# Side-chain replacements in a minibinder against an Rrf2 family regulator

The target is an Rrf2 family transcriptional regulator from Planctomycetota. The site consists of a helical surface with adjoining strand and loop residues, where hydrophobic patches lie among positively charged side chains.

Target sequence: MSILLSRSCEYAIQSILYIASMGNDTPVQQREISKTLNIPSPFLGKILQSLVHSKILVSQKGKSGGFLLVKPAKEIYLYEIMKIVEGDNFLEGCFLGFPGCNDDAPCPLHNHWKKAKENILELLKKSNLEELSKGLESKIREIAKLCNISGEK

Starting binder, 64 residues: RSSENWEDFEEMVELVYELYEENGNSDEAIDYIEFQIDQFEDDDDEEIQEMVELLEEILEFFQS

Predicted starting complex, target first:
Amino acid sequence: MSILLSRSCEYAIQSILYIASMGNDTPVQQREISKTLNIPSPFLGKILQSLVHSKILVSQKGKSGGFLLVKPAKEIYLYEIMKIVEGDNFLEGCFLGFPGCNDDAPCPLHNHWKKAKENILELLKKSNLEELSKGLESKIREIAKLCNISGEK
Amino acid sequence: RSSENWEDFEEMVELVYELYEENGNSDEAIDYIEFQIDQFEDDDDEEIQEMVELLEEILEFFQS
Repeated sequence: MSILLSRSCEYAIQSILYIASMGNDTPVQQREISKTLNIPSPFLGKILQSLVHSKILVSQKGKSGGFLLVKPAKEIYLYEIMKIVEGDNFLEGCFLGFPGCNDDAPCPLHNHWKKAKENILELLKKSNLEELSKGLESKIREIAKLCNISGEK
Repeated sequence: RSSENWEDFEEMVELVYELYEENGNSDEAIDYIEFQIDQFEDDDDEEIQEMVELLEEILEFFQS
């Protein structure tokens, strides 16, 4: 589980990276993503729908259908995914969890956390799906292996 | 009837109600149900086809 990301965003990133790793020639079905990554299928469906509506994915109907990236993985960045799933206010809130913490009523860590968030956003804006999917190939395979062991019947 | 498919269906219904309650209208619930029907309607699995039929009934309810 990610320290910084919602469960939805975590699953969205993992799903898109899986789709990217399969190449953009063969549609990937919702059921395959759910089973391989151990993501609850109904929740995954909502996430995939959001990505289709936001024009990150395209859905093809039929037995040979599934999801494809709308554009090459090297042209899609993590920031785009984060913005779609978390909205414009992702990483919002106080690092210490105090309600109402903002520039006008800061906690002692507010300004340092604000700078840290800027660095995180910069990282997300520079990270494209092609390089990430290649760099995480063994991790994606490890996740699929663990899910098959625990979920096989 | 406690298969993984039926557990998924129950979670789908829960998500449909959450979408309806969060938005105060049926638009997103309808879109989600239609999206899920599109993903599963061509599946040969008998349980999945039963789920699709039930999703179609739920869709009809929200569209009425």

Binder helix 1 gathers around target P42, while helix 2 lies against target L48, Q49, V52 and F67. The acidic loop that follows faces target R31, K61 and K63. All structures and effects on binding described here come from computational prediction, not from experiment. Each round makes replacements in the template, the best binder so far, and is compared with it.

## Round 1: D31E, F35W, D38E

Binder D31 hydrogen-bonds through its backbone to target Q49, F35 rests on target L48, Q49, V52 and F67, and D38 forms a salt bridge with target K61. The predicted change in binding is a large decrease, and the template stays.

No reliable pose emerges. Tryptophan may be too bulky for the phenylalanine site, although its effect is not isolated.

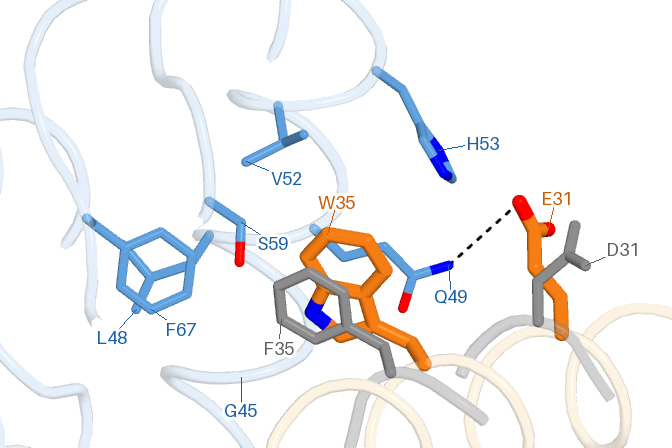
F35W and D31E near target L48, Q49, V52 and F67, with old side chains gray, new ones orange and target residues blue. In every panel, a dashed line is a polar contact in that particular model; only those that persist from model to model count as bonds in the text.

## Round 2: D42K, D44E

In the binder loop, D42 touches target G62 and D44 pairs with target K63. The replacements make predicted binding weaker and are dropped.

The variant cannot be placed with confidence. Lysine may be repelled by this positively charged part of the target.

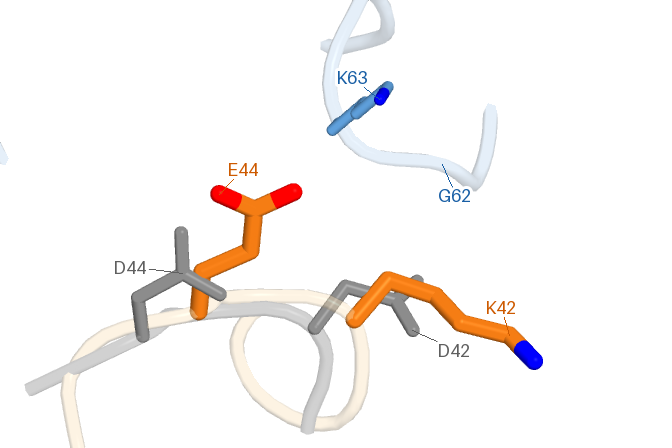
D42K and D44E beside target G62 and K63.

## Round 3: F9Y, D38E

Binder F9 has no persistent target contact, while D38 packs against target K61 and forms a salt bridge with it. The variant is predicted to engage the target more strongly than the template does, and takes its place.

Y9 remains off the interface, and E38 keeps the packing without the salt bridge. These contacts do not explain the gain.

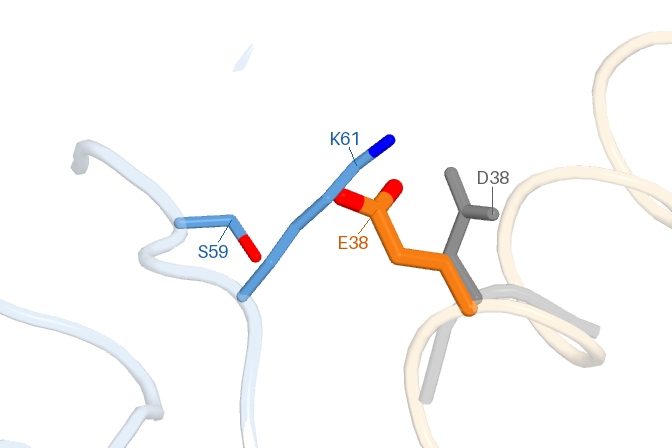
D38E with target S59 and K61.

## Round 4: E11Q, V13R, L19D

Binder E11 lies against target P42, V13 has no stable partner on the target, and L19 grazes target K46. The modelled effect on binding is roughly neutral, so the template is retained.

Q11 still meets P42, R13 makes no lasting contact, and D19 forms a salt bridge with K46. Binder L15, Y32 and D45 gain contacts with target K46, G45 and R31, respectively. Losing hydrophobic side chains from helix 1 may offset these additions.

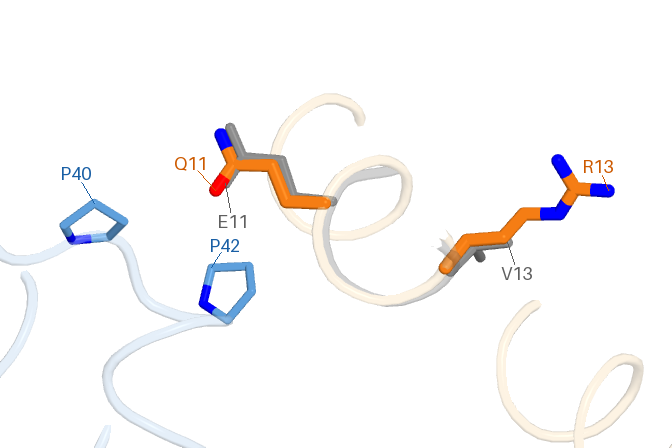
E11Q and V13R with target P40 and P42.

## Round 5: E11Q, E46P

Binder E11 touches target P42, whereas E46, in helix 3, lacks a steady contact. The prediction is no appreciable difference in binding, and neither replacement is kept.

Q11 preserves the packing and P46 stays off the interface. The contact with P42 probably does not depend on a charge at position 11.

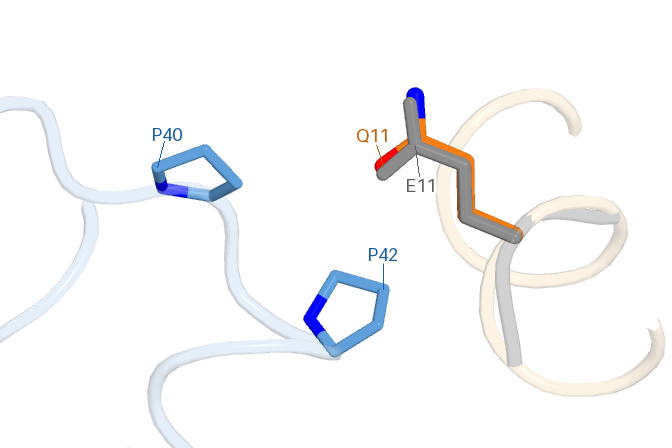
E11Q near target P40 and P42.

## Round 6: E10L, I33V

Neither binder E10 nor I33 consistently touches the target. The computed change in binding is a decrease, and the template stands.

The new residues also lack steady contacts, and binder D45 gains a salt bridge with target R31, so the interface does not explain the loss. The binder's own fold may be affected, since valine is smaller than isoleucine and a poorer helix former.

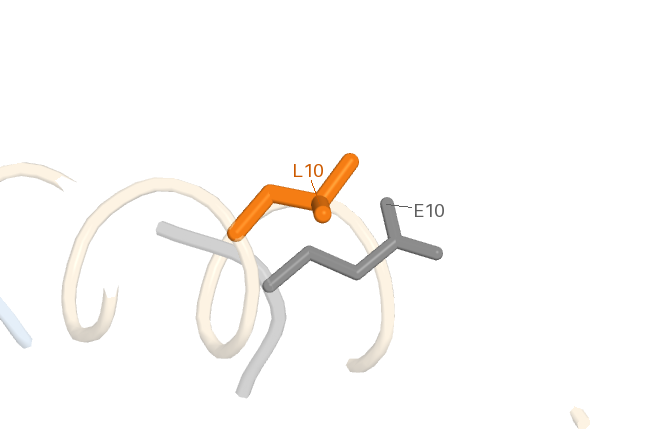
E10L, with no target residue close enough to draw.

## Round 7: L15I, D45E, I58L

Binder L15 sits against target P42, D45 only brushes target R31, and I58 has no regular target contact. The replacements make predicted binding stronger, and all three enter the template.

I15 retains the P42 contact, L58 remains off the interface, and E45 forms a salt bridge with R31. Glutamate's extra methylene plausibly brings its charge within reach, although the other replacements may contribute.

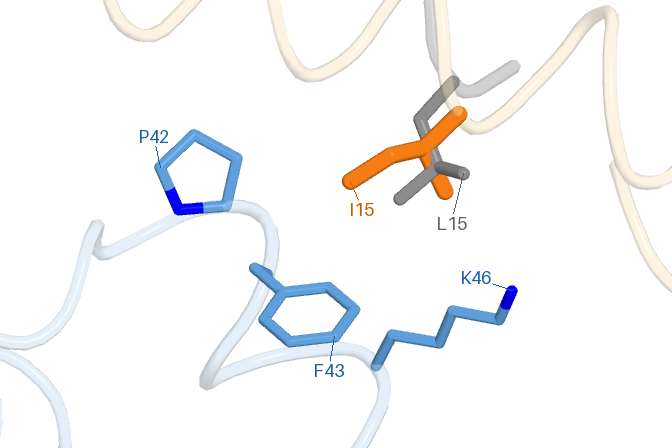
L15I with target P42, F43 and K46.

## Round 8: E11R, D42E, E45D

Binder E11 touches target P42, D42 hydrogen-bonds to the backbone of target G62, and E45 pairs with target R31. The variant is predicted to engage the target less strongly than the template does, and is set aside.

R11 still touches P42. E42 lies against target G62 and K63 without the hydrogen bond, and D45 scarcely reaches R31. Side-chain length in the loop may therefore matter even at constant charge, though the added arginine could also be costly.

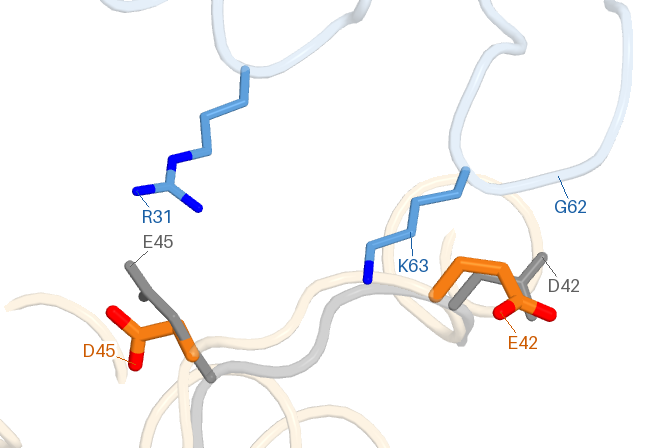
D42E and E45D with target R31, G62 and K63.

## Round 9: D8W, D44S

Binder D8 rests on target P42, and D44 forms a salt bridge with target K63. The modelled effect on binding is strongly detrimental, leaving the template unchanged.

W8 contacts target S41 and P42, but S44 loses K63 and binder D42 loses its hold on target G62. Removing two negative charges and loosening the loop probably outweighs the added packing.

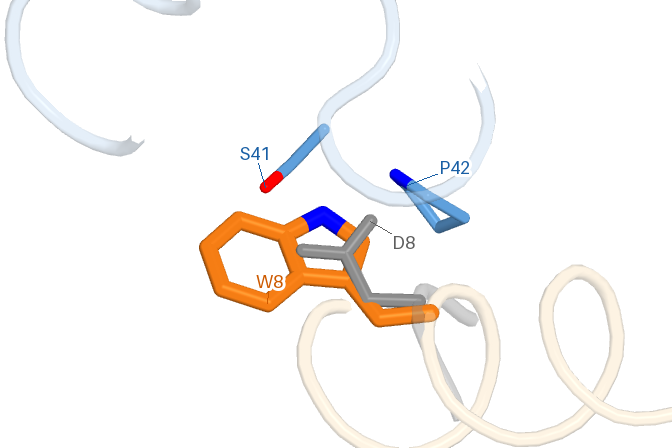
D8W beside target S41 and P42.

## Round 10: Y32T, Q36Y, E41V

Binder Y32 hydrogen-bonds to the backbone of target P42 and leans on target K46. Binder Q36 hydrogen-bonds to target Q30, while E41 has no steady contact in this template. The prediction is much worse binding, and the variant is discarded.

Its pose is uncertain. Threonine is probably too short to stand in for tyrosine, and a ring at position 36 may crowd the interface.

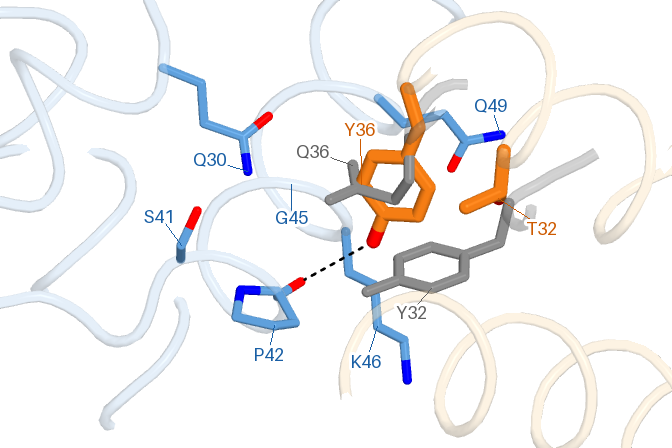
Y32T and Q36Y with target Q30, P42, G45 and K46.

## Round 11: I15T, L19W

Binder I15 packs against target P42, and L19 lightly touches target K46. The computed change in binding is a large decrease, so the template remains.

There is no dependable pose to inspect. Polar threonine may weaken the hydrophobic cover over P42, and tryptophan may not fit nearby.

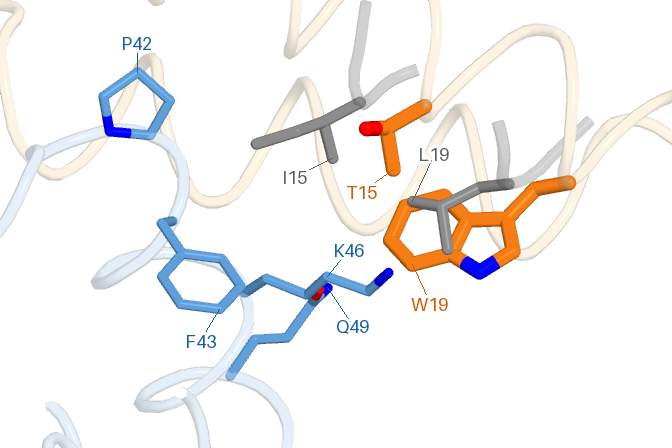
I15T and L19W near target P42, F43, K46 and Q49.

## Round 12: I15M, Y32D

Binder I15 and Y32 both contact target P42, and Y32 also lies along target K46. The replacements make predicted binding far weaker and are not kept.

The binding geometry is unresolved. Although aspartate complements lysine in charge, it lacks tyrosine's ring and hydrogen-bond donor, a likely cost that cannot be separated from that of I15M.

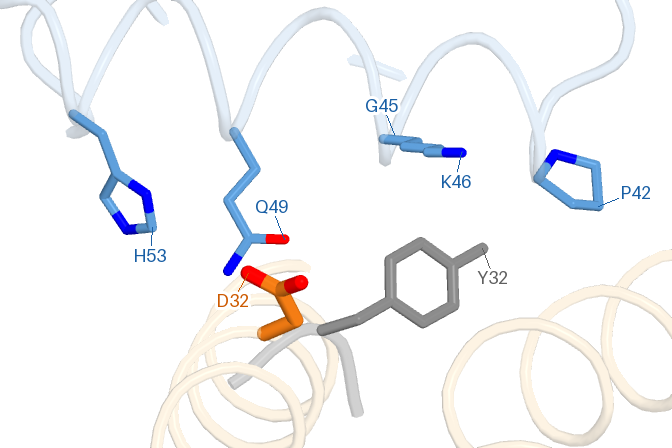
Y32D laid onto the earlier design's pose, near target P42, G45, K46 and Q49.

## Round 13: M12L, Q36M

Binder M12 touches target P42, and Q36 hydrogen-bonds to target Q30. The variant is expected to engage the target less strongly than the template does, and is dropped.

L12 keeps its contact, while M36 only skims target Q30, S41, P42 and G45. Binder F35 trades target V52 for G45, and binder D42 loses target G62. The glutamine amide may help hold helix 2 and the loop in register.

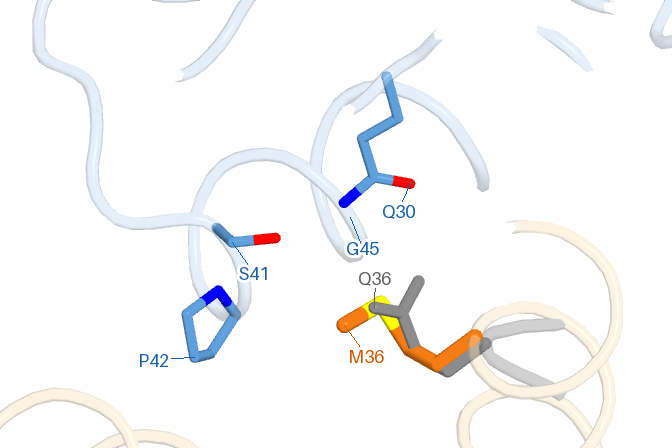
Q36M with target Q30, S41, P42 and G45.

## Round 14: E11Q, E38D

Binder E11 rests on target P42, while E38 makes only marginal contact with target K61 in this template. The predicted effect on binding is detrimental, and the template is retained.

Q11 keeps its packing, and D38 regains both packing and a salt bridge with K61, so the contacts do not explain the loss. Because E11Q appears in two neutral rounds, E38D is the likelier cause, consistent with round 3.

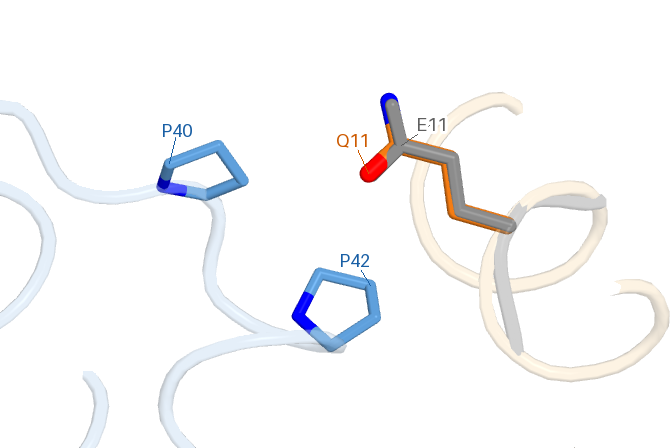
E11Q alongside target P40 and P42.

## Round 15: E18Y, Y32H, D44S

Binder E18 has no stable target contact, Y32 engages target P42 and K46, and D44 pairs with target K63. The prediction is worse binding, and none of the replacements is kept.

Y18 and S44 make no lasting contact. H32 keeps K46 and hydrogen-bonds to target Q49 instead of P42. Binder I15 and L19 gain packing on K46 and binder D31 gains a hydrogen bond to Q49, but binder D42 loses its bond to target G62. The new contacts apparently do not compensate for those lost.

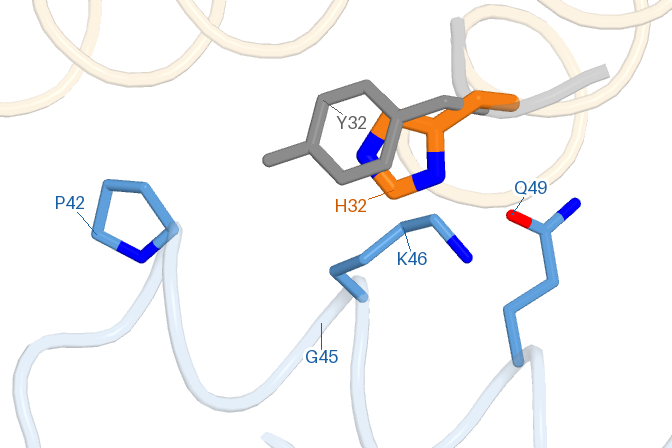
Y32H with target P42, G45, K46 and Q49.

## Round 16: W6Y, V16A

Binder W6 and V16, both in helix 1, have no persistent target contact. The computed change in binding is an increase, and the variant becomes the template.

Neither new residue steadily touches the target, but binder Q39 gains packing against target Q30. The smaller side chains may let the helices settle differently.

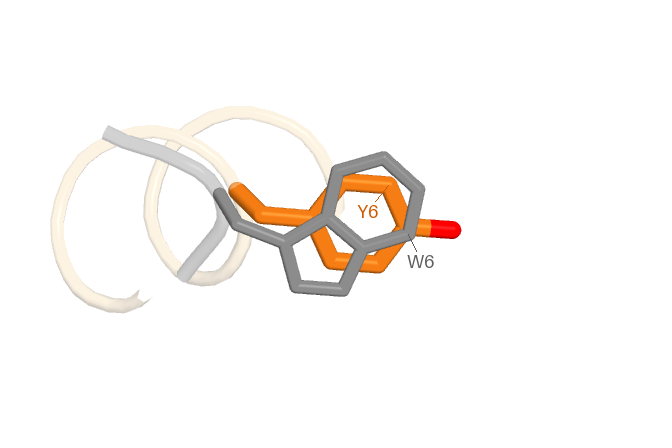
W6Y, with no target residue near enough to show.

## The resulting design and what the target favors

The best design comes from round 16 and carries W6Y, F9Y, L15I, V16A, D38E, D45E and I58L. Its predicted binding is far better than that of the starting binder, and its interface is modelled with confidence.

Final sequence: RSSENYEDYEEMVEIAYELYEENGNSDEAIDYIEFQIEQFEDDDEEEIQEMVELLEELLEFFQS

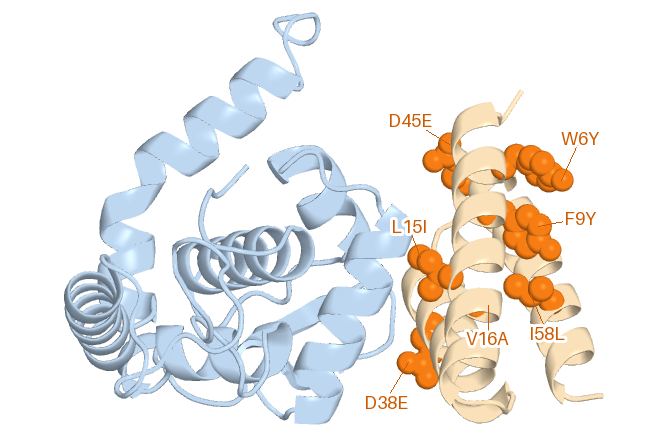
The final complex, with the target pale blue, the binder pale orange and side chains that differ from the start as orange spheres.

The predictions favor a binder that surrounds target P42 with D8, E11 and the hydrophobic M12 and I15, with glutamine apparently tolerated at position 11. In helix 2, they favor tyrosine at 32 for the target P42 backbone and K46, phenylalanine at 35 for target L48, Q49 and F67, and glutamine at 36 for target Q30.

The target's basic residues appear to call for acids of particular lengths: binder E38 for target K61, D42 and D44 for target G62 and K63, and D43 and E45 for target R31. Positions off the interface also matter, as the paired replacements at binder positions 6 and 16 show.

Because every round combines replacements, preferences at single positions remain inferences. The predictions argue against tryptophan at binder positions 8, 19 or 35, against replacing Y32 or Q36, and against removing negative charge from the loop. They also give no support to keeping a replacement merely because it adds a contact.